The target is the HIT domain of NitFhit, the nitrilase and fragile histidine triad fusion protein of Caenorhabditis elegans.

Target sequence: GGLKFARFNIPADHIFYSTPHSFVFVNLKPVTDGHVLVSPKRVVPRLTDLTDAETADLFIVAKKVQAMLEKHHNVTSTTICVQDGKDAGQTVPHVHIHILPRRAGDFGD

Starting minibinder: MKRFDLTTEEGRKEFARDLRRDFLREIIRAIRTGKGEFPIDYYIRNLPAWVADNPEARRQAIEILRQ

The predicted pose of the binder on its target:
């Protein structure tokens, strides 16, 4: 079992939460400790391709995941970002939200 | 704080398993107490998709409930 992330299959053992519209998984190429992704289950490349229901669910799930990750990593800040479109740095053509728990000095600043 | 080697498949699987356990603990606590971060209906409505997409979640939930 698993879910599609563009042309990739995300194995079920990398998925740790989901709803009827969205799923949350450990990134196959994480940037930092705790870097996870939230994506709609429907394979669509751009945020503007989402229905309102999909958009709302996606961001509610992101909020829930942020709260749990902050507890898990004992931090009080999170970066949430979407690189929507190739020129914004999107390398996989499937909507995904990056969730990165943050700590003072973790990027050297 | 636990550390996992996210460059390996096994490390990613173990990280996901650890996060899933924490999410299940919060879901179970929210249902038992009614004091979760979201209304209890949110957790209940999403449970079937959770199980369908994450077969280990059921096994982990049973382990938590048995403690």
């Amino acid at each position: 079992g698993g879910l599609k992330f563009a042309r990739f299959n995300i194995p079920a053992d990398h998925i740790f939460y989901s709803t009827p519209h969205s799923f949350v998984f450990v990134n196959l190429k994480p940037v930092t400790d705790g870097h996870v992704l939230v994506s709609p289950k429907r394979v669509v490349p751009r945020l503007t391709d989402l229905t309102d229901a999909e958009t709302a669910d996606l961001f509610i799930v992101a909020k829930k995941v942020q709260a749990m990750l902050e507890k898990h990593h004992n931090v009080t800040s999170t970066t949430i970002c979407v690189q929507d479109g190739k020129d914004a740095g999107q390398t996989v053509p499937h909507v995904h939200i990056h969730i990165l728990p943050r700590r003072a000095g973790d990027f050297g600043d | 704080m636990k550390r996992f080697d996210l460059t390996t498949e096994e490390g990613r699987k173990e990280f996901a398993r650890d996060l899933r356990r924490d999410f299940l603990r919060e879901i179970i606590r929210a249902i038992r107490t009614g004091k979760g971060e979201f209304p209890i209906d949110y957790y209940i409505r999403n449970l079937p998709a959770w199980v369908a997409d994450n077969p280990e979640a059921r096994r982990q939930a049973i382990e938590i409930l048995r403690q």

All structures and binding outcomes here are a model's predictions rather than measurements.

What happens when the starting binder takes the mutations M1E, D53M and N54Y?

Predicted affinity decreases. In the starting design, binder Asp53 forms a salt bridge with target Lys41, binder Asn54 hydrogen-bonds to the backbone of target Ile15, and binder Met1 grazes target Arg103. The mutant cannot be placed reliably on the target, so losing those polar links is only a possible cause. The starting design remains the incumbent, the best so far.

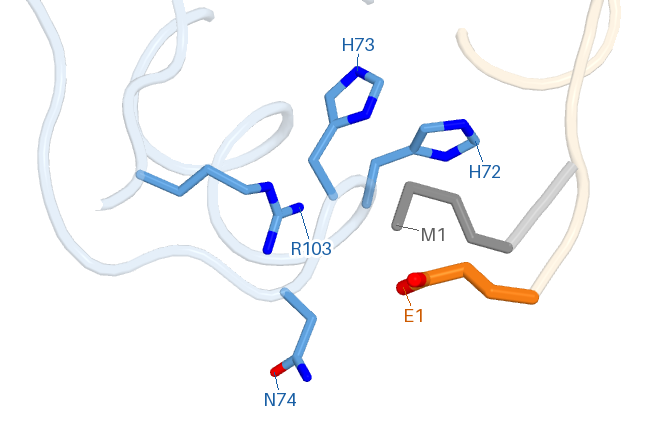
M1E is shown with target His72, His73, Asn74 and Arg103, with the old side chain gray, the new one orange and target residues blue. The close-ups each come from a single predicted structure, whose polar contacts are dashed; some don't hold up in repeat predictions, and the text doesn't count them.

How do L6Q, L19Y and F38Y fare together?

Computed binding goes up, and this design becomes the incumbent. In the binder's opening loop, Leu6 rests only on target Pro30, whereas Gln6 also touches target Val26 and hydrogen-bonds to the target backbone at Asn27, Gly34 and His35. On helix 1, Tyr19 keeps leucine's contacts with target Phe16, Leu69 and His72, adds Val26, Val36 and Met68, and hydrogen-bonds to His73. Binder loop position 38 loses its packing on target Lys63 and Lys64. The added contacts plausibly outweigh that loss, though no single mutation can be credited.

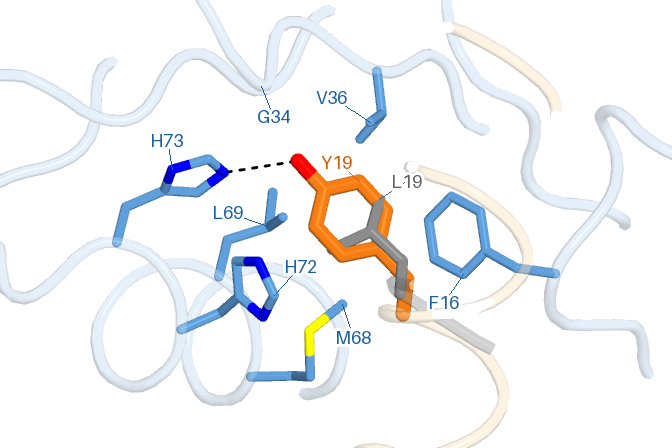
L19Y is shown among target Phe16, Val36, Met68, Leu69, His72 and His73.

What does D18A do on helix 1?

Predicted affinity is about the same, so the incumbent stays. Binder Asp18 lies against target His72, which the shorter alanine hardly reaches. Elsewhere, binder Arg3 gains a salt bridge with target Asp33. The aspartate's contact seems either minor or easily offset.

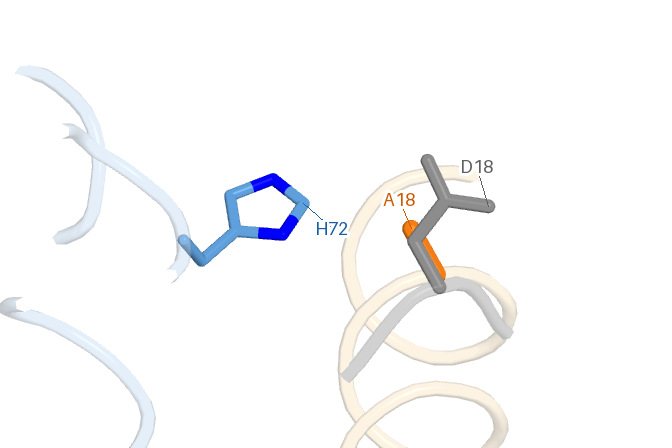
D18A is shown beside target His72.

And R20I, on the same helix?

This mutation is computed to be unfavorable and is dropped. Binder Arg20 both leans on target Phe16 and hydrogen-bonds to the backbone of target Ile15. Isoleucine keeps the packing but has no side-chain donor, which likely explains part of the decline. Binder Tyr19 also slips away from target Val26 and Val36.

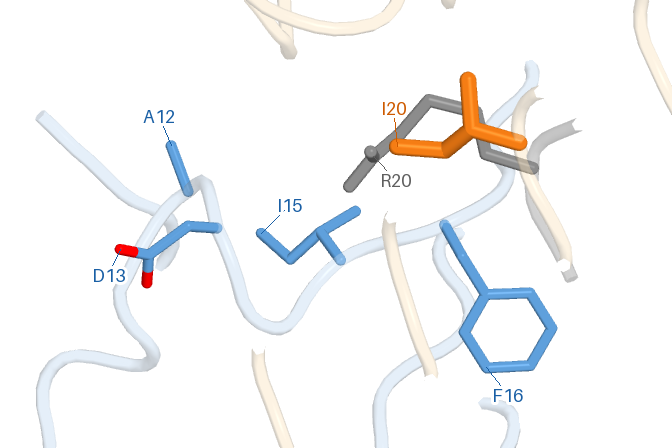
R20I is shown with target Ala12, Asp13, Ile15 and Phe16.

How does A16Q compare with the incumbent?

It probably scores below, and is not kept. Binder Ala16, on helix 1, touches target His14. Glutamine adds a hydrogen bond to that residue's backbone and reaches target Phe16 and Val26. However, the binder's Arg12, Lys13 and Phe15 lose their packing on target His14, Asp13 and Val26, respectively, suggesting that the larger side chain crowds its neighbors.

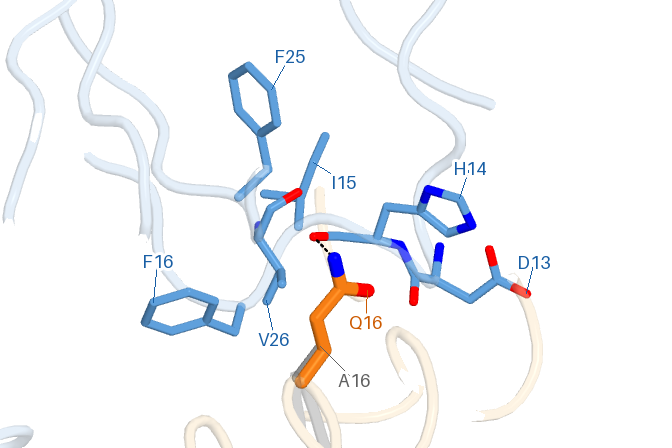
A16Q is shown with target Asp13, His14, Phe16 and Val26.

What comes of combining E37Y, A49T and W50E?

The design is less likely to bind, by the model, and the incumbent stands. Binder loop position 37 trades a salt bridge with target Lys64 for packing on Ile60 and Lys64. On helix 2, Thr49 loses alanine's faint touch on target Ser18. Glu50 hydrogen-bonds to that serine and pairs with target Lys41, but gives up tryptophan's contact with target Tyr17. Uncovering that aromatic ring may be costly, though the trial does not isolate it.

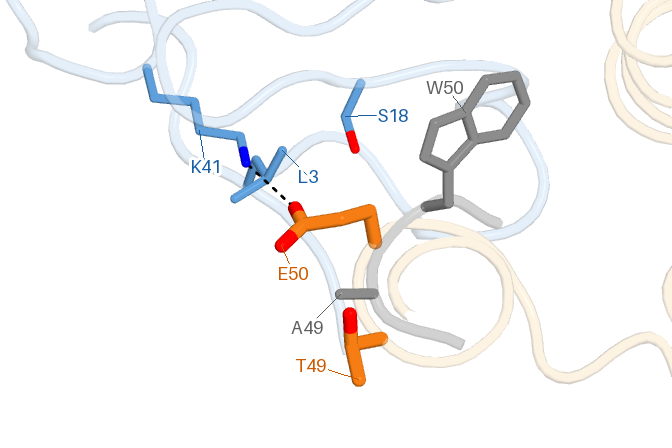
W50E and A49T are shown with target Leu3, Ser18 and Lys41, with the old binder laid onto the new pose.

Where do E9D, K13R and Y19L, all on helix 1, leave the design?

Computed binding holds about level, and none is carried forward. Binder Asp9 hydrogen-bonds to target His14, which the glutamate only brushes, and binder Arg13 preserves lysine's salt bridge with target Asp13. Binder Leu19 loses tyrosine's contacts with target Val26, Val36 and His73, while binder Phe15 picks up target Gly34 and His73. Tyrosine's extra reach thus looks dispensable, although the other mutations could mask a loss.

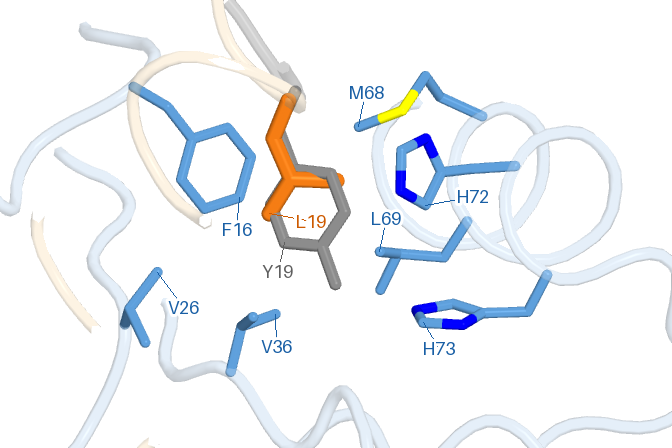
Y19L is shown among target Phe16, Val26, Val36, Met68, Leu69, His72 and His73.

What is the effect of K2L, Q6I and R20L?

Predicted affinity decreases sharply, and the mutations are discarded. The model finds no dependable arrangement for this complex, so only the old contacts offer clues. Binder Lys2 has no stable partner, but the binder's Gln6 and Arg20 both hydrogen-bond to the target backbone. Hydrocarbon side chains cannot do that, and removing both anchors at once is a plausible cause.

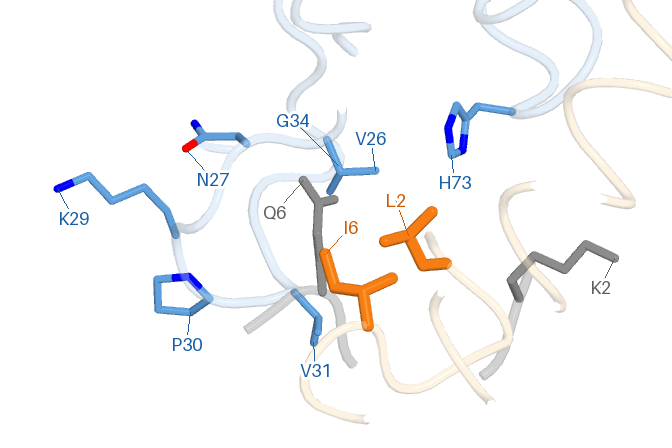
Q6I and K2L are shown with target Val26, Asn27, Pro30, Gly34 and His73.

What about Q6M alone?

It scores below the incumbent, so Gln6 stays in the binder. Methionine still touches target Pro30, but loses Val26 and the backbone hydrogen bonds to Asn27, Gly34 and His35. A similarly sized side chain apparently falls short when it gives up those bonds and adds no packing of its own in return.

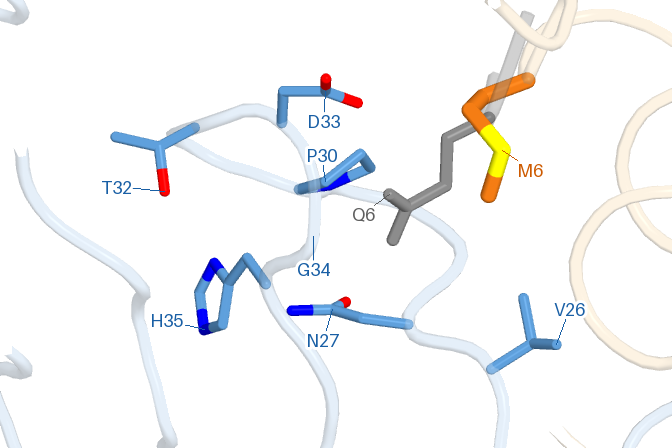
Q6M is shown with target Val26, Asn27, Pro30, Gly34 and His35.

How does a trial of Q6L, D22E and I40P turn out?

Computed binding probably goes down, and the incumbent is retained. Binder Leu6 sits against target Val26, Pro30 and Gly34 without glutamine's hydrogen bonds. On helix 1, Glu22 touches target Met68 and His72 but lacks aspartate's hydrogen bond to the histidine. Binder position 40 makes no lasting target contact either way, though proline could disturb helix 2. Any of these might contribute.

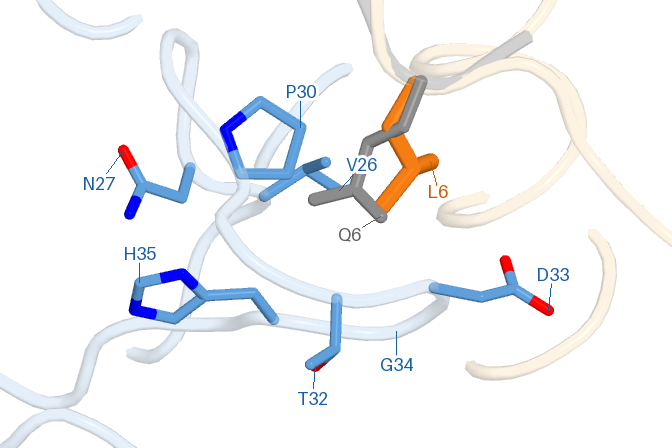
Q6L is shown with target Val26, Asn27, Pro30, Gly34 and His35.

What does the model make of Y19M?

Predicted affinity increases, giving a new incumbent. Binder Met19 nestles against target Phe16, Met68, Leu69 and His72, giving up tyrosine's contacts with Val26, Val36 and His73. Meanwhile, binder Phe15 gains target Gly34, Val36 and Leu69. Flexible methionine may fit this largely hydrophobic patch while leaving room for the neighboring ring. Leucine touches the same target residues, so any advantage over it would presumably lie in finer details of shape.

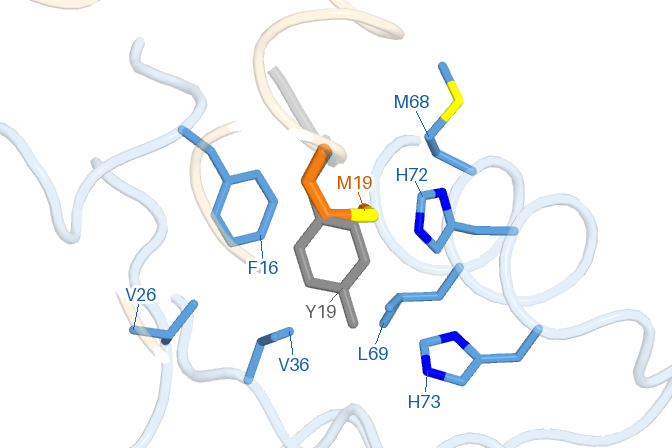
Y19M is shown among target Phe16, Val26, Val36, Met68, Leu69, His72 and His73.

What follows from N46L, on helix 2?

The mutation is computed to be favorable and joins the incumbent. Binder Asn46 has no consistent contact in the preceding design, whereas leucine lies against target Tyr17 and Thr19. A nonpolar side chain likely suits the tyrosine ring and the threonine methyl group, extending the buried surface along this helix.

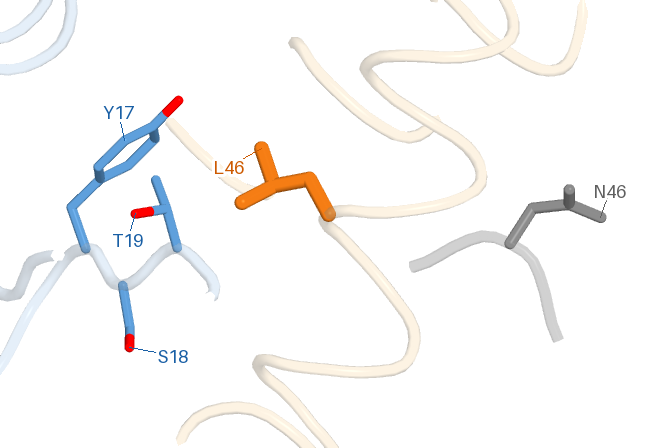
N46L is shown with target Tyr17, Ser18 and Thr19, with the old binder laid onto the new pose.

How do A49I, W50M and D53E perform, further along that helix?

The design is more likely to bind, by the model, and takes over as incumbent. Binder Ala49 only skims target Pro20, while isoleucine covers Ser18, Thr19 and Pro20. Binder Met50 keeps tryptophan's contact with target Tyr17 but loses Phe16 and Ser18. Binder Asp53 has no steady partner at this stage, whereas the longer glutamate hydrogen-bonds to target Ser18 and forms a salt bridge with Lys41. Better reach may explain the gain, but the credit belongs to the set.

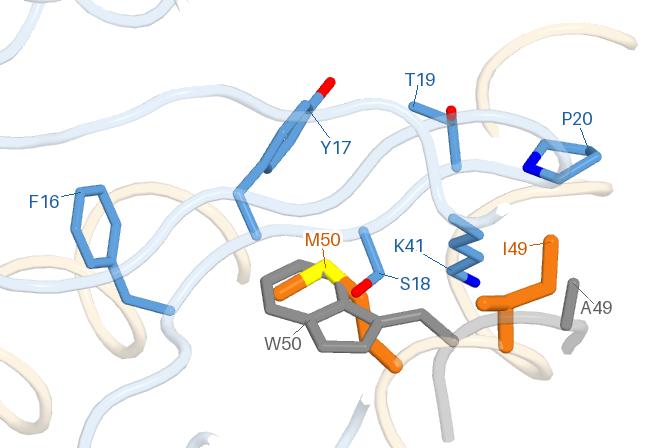
W50M and A49I are shown with target Phe16, Tyr17, Ser18, Thr19, Pro20 and Lys41.

What happens with E10Q?

Predicted affinity is essentially unchanged, and the incumbent keeps Glu10. Neither side chain at this helix 1 position engages the target steadily, which may be why removing the charge matters little. Contacts shift elsewhere, including the loss of binder Asp22's hydrogen bond to target His72, with no clear net effect.

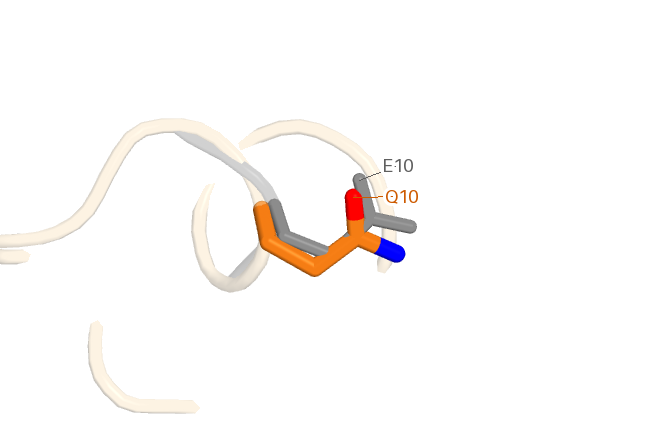
E10Q is shown with no target residue close enough to be drawn.

How does the design respond to F15N?

Computed binding goes down, and the mutation is rejected. From helix 1, binder Phe15 presses against target Val26, Gly34, Val36, Leu69 and His73. The smaller, polar asparagine retains only a glancing contact with Val26, and binder Met19 also loses target Met68 and Leu69. The ring appears both to fill a hydrophobic pocket and to support its neighbor.

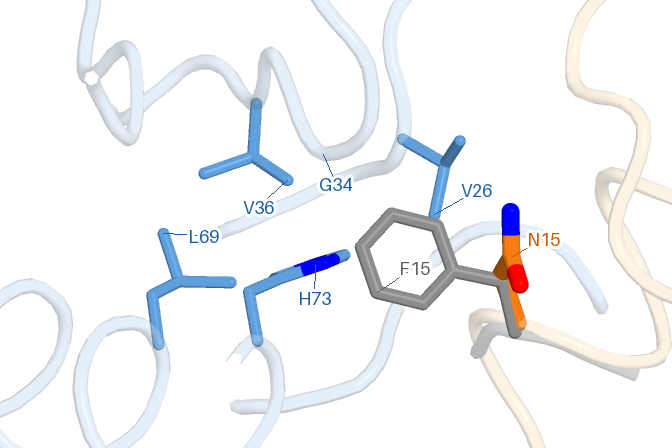
F15N is shown with target Val26, Gly34, Val36, Leu69 and His73.

And what does Q6W do in the opening loop?

It scores about level with the incumbent, which stays. Tryptophan forfeits glutamine's hydrogen bonds to the target backbone, but keeps target Val26 and Pro30 and spreads onto Asp33 and Gly34. Binder Arg12 also shifts, leaving target His14 and Leu28 to hydrogen-bond with the backbone of Asn27. Broader packing and this substitute bond may make up for what is lost.

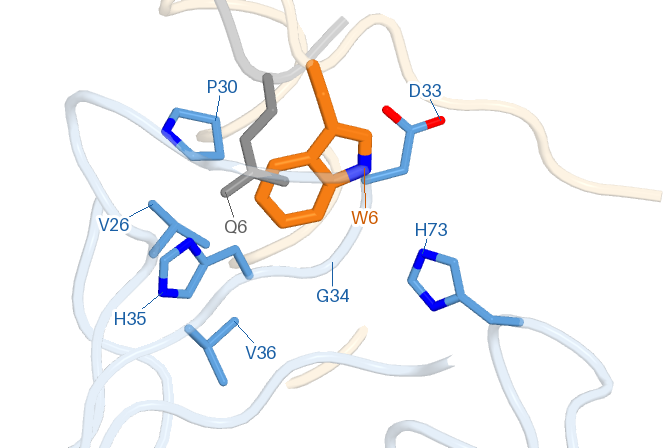
Q6W is shown with target Val26, Pro30, Asp33, Gly34 and His35.

Which design is best overall?

It is the one carrying L6Q, L19M (by way of tyrosine), F38Y, N46L, A49I, W50M and D53E. Its predicted binding is far better than that of the starting design, and its interface is modelled with confidence.

Final sequence: MKRFDQTTEEGRKEFARDMRRDFLREIIRAIRTGKGEYPIDYYIRLLPIMVAENPEARRQAIEILRQ

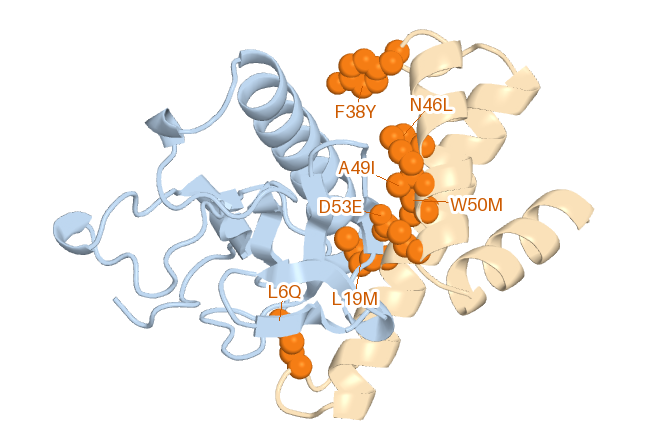
The whole final complex is shown with the target pale blue, the binder pale orange and the side chains that differ from the start as orange spheres.

What does this target want from a binder?

The predictions favor a hydrophobic core on binder helix 1. Phe15 covers target Val26, Val36 and Leu69, and a flexible Met19 meets target Phe16, Met68 and Leu69. Binder Phe23, never varied, lies on target Phe16, Tyr17 and Val65. On helix 2, they favor Leu46 against target Tyr17 and Thr19, and, as a group, nonpolar Ile49 and Met50 with a Glu53 that reaches target Ser18 and Lys41.

Around that core, they favor side chains that hydrogen-bond to the target backbone: binder Arg20 to target Ile15, and binder Gln6 to target Asn27, Gly34 and His35. Tryptophan is a comparable alternative at position 6, and binder positions 10 and 18 tolerate the mutations tried.

The predictions argue against a small polar residue at binder position 15, aliphatic replacements at 6 or 20, and probably extra bulk at 16. Additional contacts at one position do not guarantee higher computed binding, especially when neighboring residues lose theirs.